# Mutating a minibinder against an archaeal isochorismatase

The target was an isochorismatase from the TACK group of archaea, possibly a single domain of the protein.

Target sequence: MYPNINEERIVSLSPKETALIIVDMQNDFVKKDGKLYVPSAEETVSRIKEMIKRVREAGSLLIYTQDWHMKDDPEFKIWGEHALAGTWGAEIVDELSPEKDDFTVKKYRYDAFFDTPLDYILRVKGIKNVIISGTVANICVLHTAGSAALRWYNVVLPKDGISALTEFDYYSTLRQVDFLYKGKITTFDGIKLNIE

The site drew on three main stretches of the target, K32 to P39, F76 to E81 and L165 to F168, together with V136. Much of it was loop, with backbone groups exposed beside hydrophobic side chains.

The starting design was a helical minibinder of 88 residues: MLTADEAQRIGEEVALEEGADPSPYPGAIWQAVRIAILHAKPDMTLEELVRRFRREIEELERQGFSEEQLRLIRKILEALLEELRRRA

Here is the predicted structure of the unmutated complex.
């Protein structure tokens, strides 16, 4: 039996102070032929695509993160080769392709803040709120959410915008963001980009 | 029908039986669970499932998984097949 998760039906945010971070929606994780395929990740693609459109229309910041490993990365001893820089597996899925001027943050470990310019970009852009979506929920999503929370960003987690391999891993992510990081659990439809 | 959580539990049990701490081999258990969920559908014959699992192992070899990891993945998939035979 899983612990109770506090969910918010509506989370109203200021578009100018809000970023959508799309974590690692790349072919190796999302497509059936991907090296670390997460079957439930495919189900989130259309919902994330719709949210990207809303974020652009509202004038909020959009950031993609991209696992981007060098050859011989020590992580490969754990997971096998995946998201190797310059390969199809490391490309963001076509359905969510960044536009030319979108921010993409290449990352080398689970946490999108670790050894990346993510915090710098968020600070320069005056961001207070981060909506974190993508995959894998209990790995890159959770650790990115935790790093955001420890930097005192308000974390918003749309539960219909994340995916994990197992049900336990999915709910453990919701639990940690709700309980430990005091983030807001909601859905994409529950997020309103309407506060001036 | 085999759930992802059931496959994970079986994979961890196999790792312990083989003298492997499941904590340092999340990639091997991940792949076995992924393979099981992708292929072990209600309408799949066990004969076809065995062929699908073999192809997946060959692909993991091409991806550069270590022989230690591949050995563990094979044993987990064998245990999952045995469980599916038992349920049939």
């Amino acid at each position: 039996m899983y612990p109770n998760i506090n969910e918010e039906r509506i989370v109203s945010l200021s578009p100018k102070e809000t970023a959508l971070i799309i974590v690692d929606m790349q072919n190796d994780f999302v497509k059936k032929d991907g090296k670390l395929y997460v079957p439930s990740a495919e189900e989130t693609v259309s919902r994330i695509k719709e949210m990207i459109k809303r974020v652009r229309e509202a004038g909020s910041l959009l950031i993609y993160t991209q696992d981007w490993h060098m050859k011989d990365d020590p992580e490969f001893k754990i997971w096998g080769e995946h998201a190797l820089a310059g390969t199809w597996g490391a490309e963001i899925v076509d359905e969510l392709s960044p536009e030319k001027d979108d921010f993409t943050v290449k990352k080398y470990r689970y946490d999108a803040f670790f050894d990346t310019p993510l915090d710098y970009i968020l600070r320069v852009k005056g961001i207070k709120n981060v909506i974190i979506s993508g995959t894998v929920a209990n790995i890159c999503v959770l650790h990115t959410a935790g790093s955001a929370a420890l930097r005192w960003y308000n974390v918003v987690l749309p539960k219909d915008g994340i995916s994990a391999l197992t049900e336990f891993d999915y709910y453990s992510t919701l639990r940690q963001v709700d309980f430990l990081y005091k983030g807001k659990i909601t859905t994409f439809d529950g997020i309103k980009l309407n506060i001036e | 029908m085999l759930t992802a959580d059931e496959a994970q539990r079986i994979g961890e049990e196999v790792a312990l039986e083989e003298g492997a701490d499941p904590s340092p081999y999340p990639g091997a258990i991940w792949q076995a669970v992924r393979i099981a969920i992708l292929h072990a559908k209600p309408d799949m014959t066990l004969e076809e499932l065995v062929r699908r699992f073999r192809r997946e192992i060959e692909e993991l070899e091409r991806q550069g998984f270590s022989e230690e990891q591949l050995r563990l993945i094979r044993k987990i998939l064998e245990a999952l097949l045995e469980e599916l035979r038992r349920r049939a």

Its first helix lay against target T166 to F168, its second met all three stretches, and a later loop and the fourth helix reached target K35 and K77 to G80. Each round mutated the best design so far. Nothing here was measured; every structure and outcome is a computed prediction.

## The second helix and its surroundings

Round 1 introduced L16R, W30Y, Q63E and L80I, and predicted affinity was higher. Binder W30 had spread across target L36, V38, W79, V136, I139 and L165. The smaller Y30 kept L36, W79 and L165 and added a hydrogen bond to the L36 backbone, plausibly a good trade in a hydrophobic patch edged by exposed backbone. Binder E63 stayed against target K35, now with a complementary charge, while positions 16 and 80 had no lasting target contact. No mutation could be credited alone, and all four were carried forward.

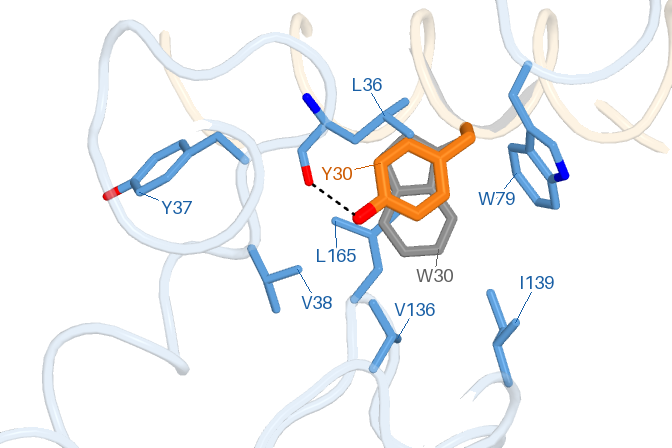
W30Y near target L36, W79 and L165, with the old side chain gray, the new one orange and target residues blue. The close-ups each come from a single predicted structure, whose polar contacts are dashed; the text counts only contacts that most of the models share.

Round 2 tried R34F and Q69V, and the variant was expected to be a far weaker binder. Binder R34 had rested against target Y37, and Q69 had hydrogen-bonded to the backbone of target K77. A valine side chain cannot make that bond, and phenylalanine lacks arginine's flexible reach, but the variant could not be placed reliably enough to read new contacts.

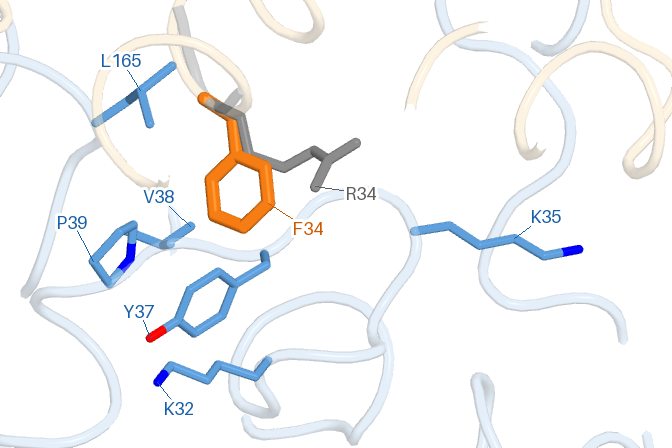
R34F, laid onto the earlier design's pose, near target K35, Y37 and P39.

With D5E, Y25R, Y30V and L70R in round 3, predicted affinity was far lower, and the binding mode became uncertain. Valine probably could not fill the space Y30 had occupied or replace its hydrogen bond. Glutamate lengthened binder residue 5, which had bonded to the backbone of target E167 and F168. Positions 25 and 70 had made no steady contact, although new charges there might have disturbed the fold.

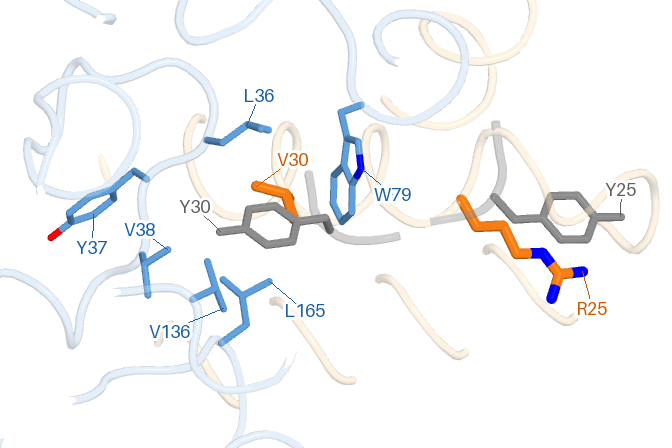
Y30V and Y25R, shown with target L36, W79 and L165.

Round 4 paired Y30A with I37L and also gave much lower predicted affinity, with no dependable model of the complex. Alanine removed the ring that had met target L36, W79 and L165, while leucine reshaped a side chain beside target P39. The lost ring seemed the likelier cause, though it was not tested separately.

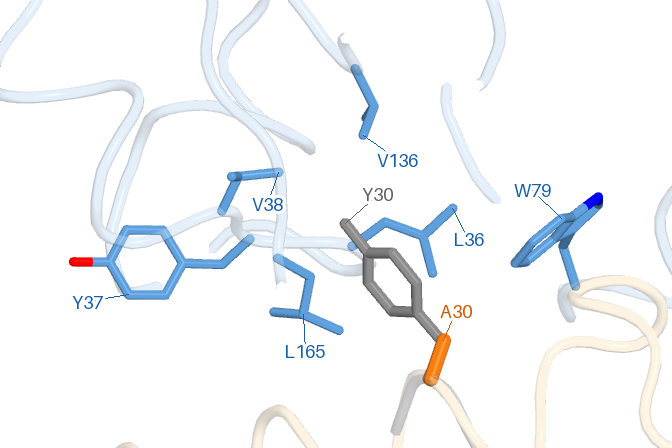
Y30A, overlaid on the earlier pose, among target L36, W79 and L165.

In round 5, R34G and F65N produced what was expected to be a much weaker binder. Glycine removed the side chain that had lain on target Y37, and it tends to destabilize helices. Asparagine replaced the binder loop's aromatic cover over target W79 and G80. Either could have mattered, and the variant's position was unresolved.

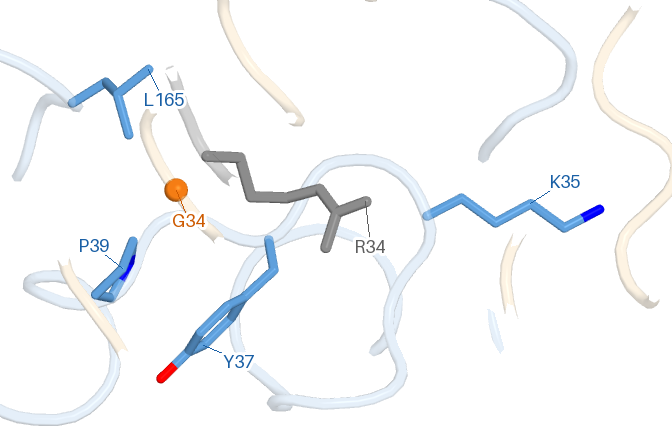
R34G beside target K35, Y37, P39 and L165.

Round 6 combined D5Q, G27L, Y30V and Q69F, and predicted affinity fell steeply. All four original residues had made hydrogen bonds to target backbone: D5 to E167 and F168, G27 to I78, Y30 to L36, and Q69 to K77. Disturbing several together was a plausible cause, but no trustworthy arrangement emerged to confirm it.

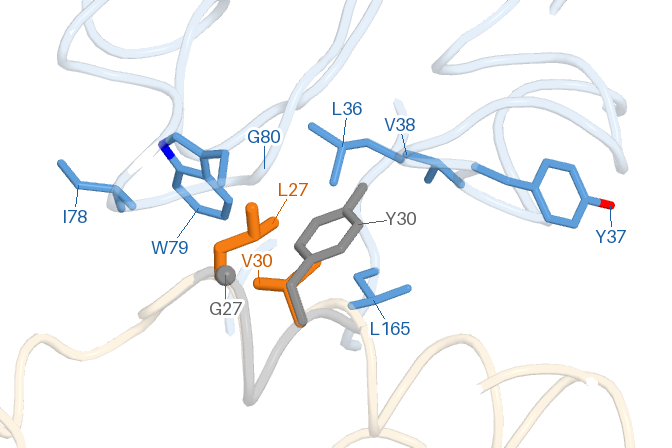
Y30V and G27L, superimposed on the earlier pose, with target L36, I78 and W79.

## The flanking contacts and target Y37

After D5V, Q8E, R34I and F65M in round 7, the design was expected to be a far weaker binder. Valine removed the carboxylate of binder D5, and Q8E put a negative charge on a residue that had touched target T166, near acidic E167. The other mutations replaced the binder's partners for target Y37 and W79. With no reliable placement, their effects could not be separated.

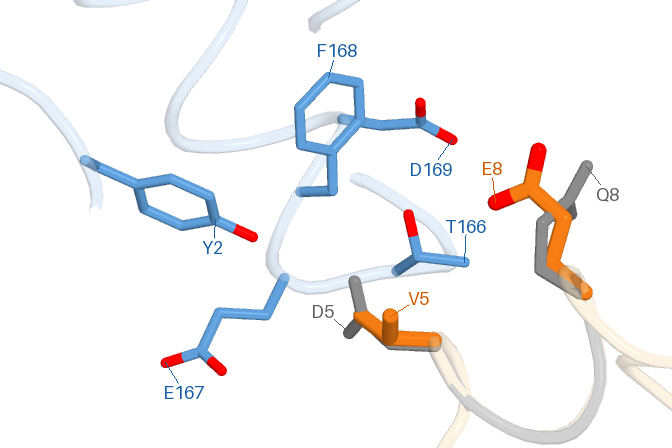
D5V and Q8E, laid onto the earlier pose, near target T166 to D169.

Round 8 brought V33M, I37V, F65N and Q69W, and predicted affinity was lower. Binder M33 only grazed target L165 and T166, V37 lost target P39, and N65 brushed target G80 and E81 instead of covering W79. Binder W69 lay over W79 and G80 and bonded to the I78 backbone, perhaps partly standing in for F65.

Elsewhere, the hydrogen bond from binder Y30 moved from target L36 to Y37, and binder D5 lost its packing against E167 and its bond to F168. New contacts from binder L38 to target P39 and binder H39 to target K32 apparently did not compensate.

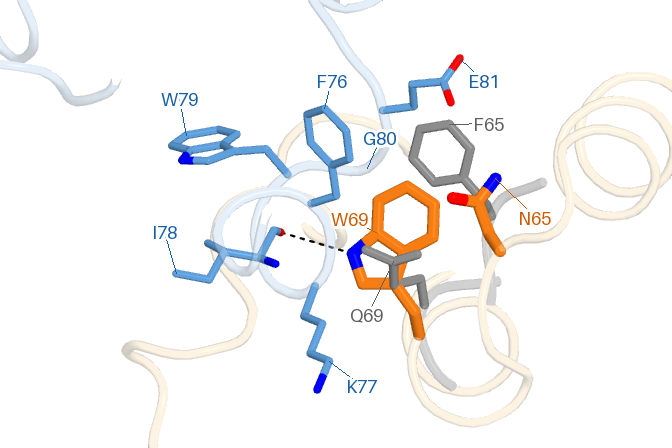
Q69W and F65N alongside target F76 to E81.

Round 9 tested R34Q with Q69V, and predicted affinity was much lower. Binder Q34 only skimmed target Y37 and L165, and V69 lost the bond to target K77 without finding another partner. Glutamine may have been too short to lie along Y37 as arginine had. Since round 2 also contained Q69V, however, that mutation could have driven both results.

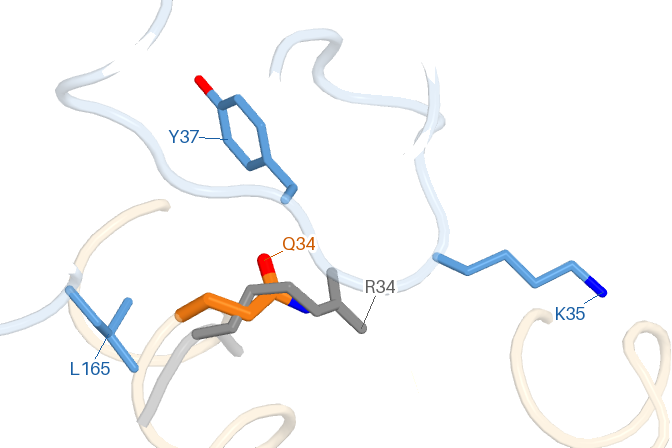
R34Q with target K35, Y37 and L165.

The round 10 variant, A4H with F65Y, was expected to be a much weaker binder, and its position on the target was uncertain. Binder A4 had sat against target T166, where histidine may not have fitted. Tyrosine added only a hydroxyl to binder F65, but burying that group against target W79 and G80 without a partner could have been costly.

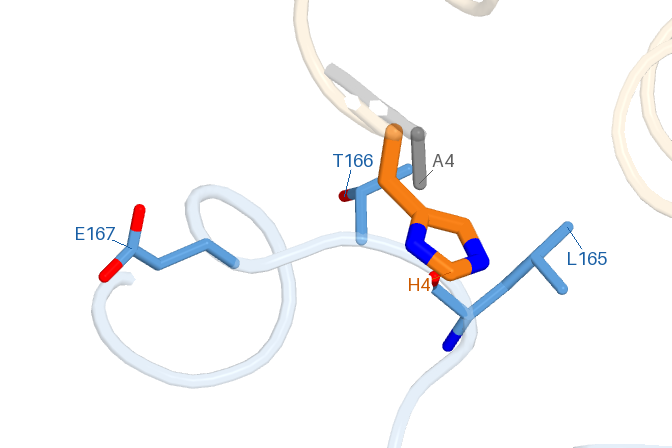
A4H, overlaid on the earlier pose, beside target L165, T166 and E167.

A4L and R34K followed in round 11, with far lower predicted affinity and no well-defined complex. Leucine again added bulk beside target T166. Lysine kept the charge next to target Y37 but lacked arginine's flat guanidinium group, which suits aromatic neighbors. Crowding, poorer packing or both could have been responsible.

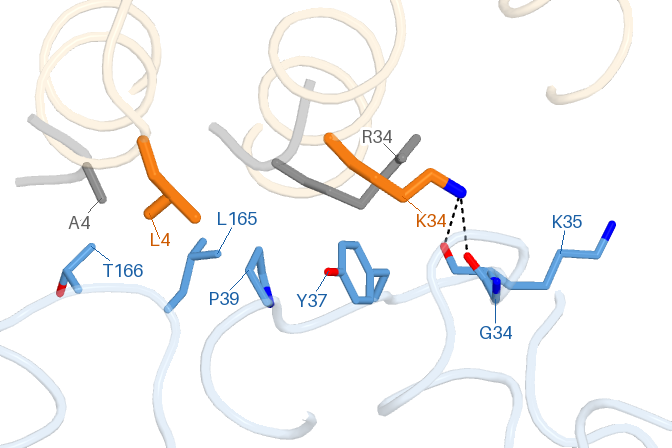
R34K and A4L, shown with target K35, Y37 and T166.

## Along the first and second helices

Round 12 made S23W, G27V, Y30W and I37M, and the result was expected to be a weaker binder. Binder W30 regained target V38, V136 and I139 but gave up the bond to L36. V27 kept its backbone bond to target I78 and added packing against I78 and W79, so glycine was not required for that bond. W23 lost a light touch on I78, and M37 lost target P39. The outcome was consistent with a preference for tyrosine at position 30, without isolating it.

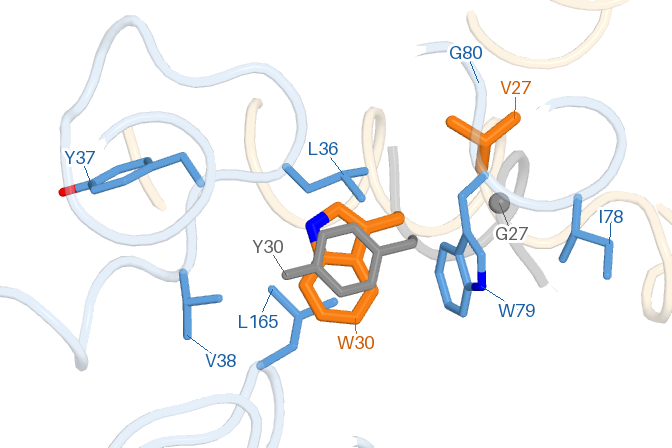
Y30W and G27V among target L36, V38, I78, W79 and L165.

Predicted affinity was lower with Q8A and L38S in round 13. Binder A8 scarcely reached target T166, and S38 left target Y37 for a glancing contact with K32. Binder I37 also lost target P39, and Q69 lost its bond to target K77, suggesting that the longer side chains had helped seat the whole binder.

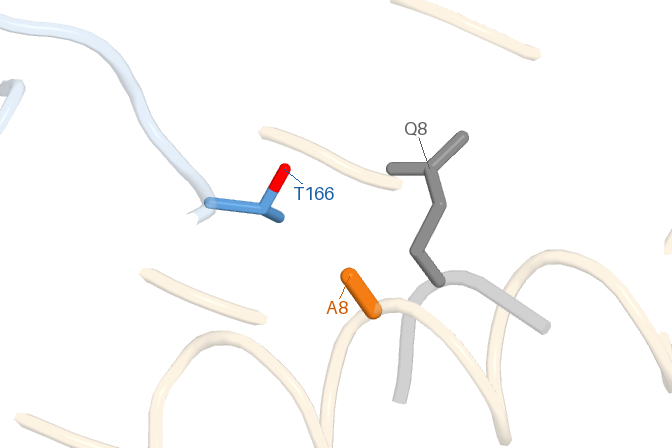
Q8A next to target T166.

## The binder loops around the second helix

Round 14 introduced P24A and Y25N, and the design was expected to be a stronger binder. Binder P24 had lightly touched target I78, whereas A24 made no steady contact, nor did position 25 before or after. The contacts did not explain the gain, though removing a proline might have relaxed the loop. Both mutations were kept.

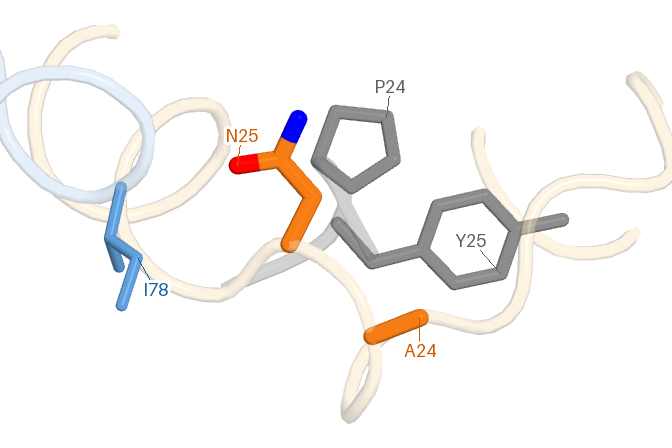
P24A and Y25N near target I78, with the old binder laid onto the new pose.

Round 15 added D21E and M44A, and predicted affinity was higher again. Neither binder loop position had a lasting target contact in either form, so any effect was presumably indirect. Both mutations were carried forward.

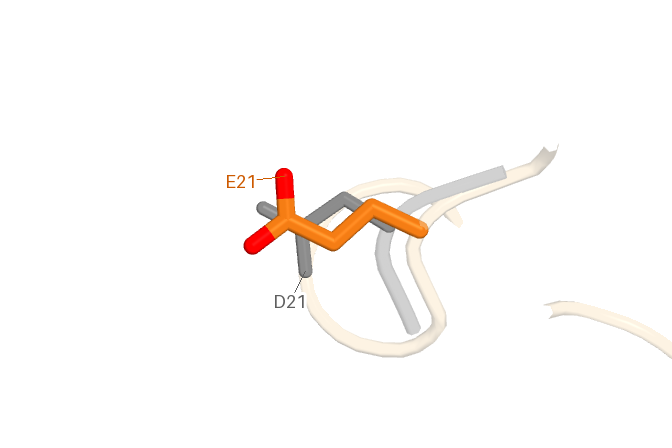
D21E, with no target residue close enough to be drawn.

## The interface as a whole

The round 15 design was the best overall, with far higher predicted affinity than the start and a confidently modelled interface. It carried L16R, D21E, P24A, Y25N, W30Y, M44A, Q63E and L80I.

Final sequence: MLTADEAQRIGEEVAREEGAEPSANPGAIYQAVRIAILHAKPDATLEELVRRFRREIEELEREGFSEEQLRLIRKILEAILEELRRRA

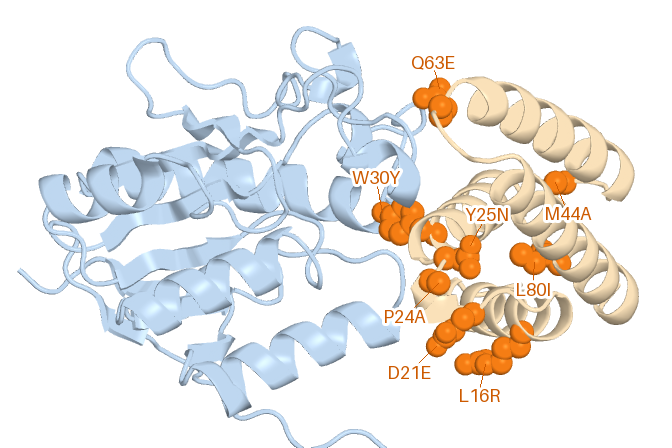
The final complex, with the target pale blue, the binder pale orange and side chains that differ from the start as orange spheres.

The predictions favored a binder that covered the target's hydrophobic side chains while hydrogen-bonding to the backbone beside them. At the center, this meant tyrosine at binder position 30, against target L36, W79 and L165 and bonded to L36. It also meant a long arginine at 34, against target L36 and Y37 and bonded to the K35 backbone. Binder Q31, never mutated, bonded to the backbone of target K35 and W79, while hydrophobic V33 and L38 covered target L165 and Y37, respectively.

On one flank, the favored design had a small A4 and a longer Q8 against target T166, with D5 bonded to the E167 and F168 backbone despite the nearby like charge. On the other, binder F65 covered target W79 and G80, Q69 bonded to the K77 backbone, and E63 formed a salt bridge with K35 and a backbone bond with E81.

The predictions disfavored variants with small residues at binder position 30, bulk at 4, shortened side chains at 8 and 38, or replacements for D5, R34, I37, F65 or Q69. Those mutations always came in groups, so each warning is provisional. The loops around the second helix, with little direct target contact, offered more room for change.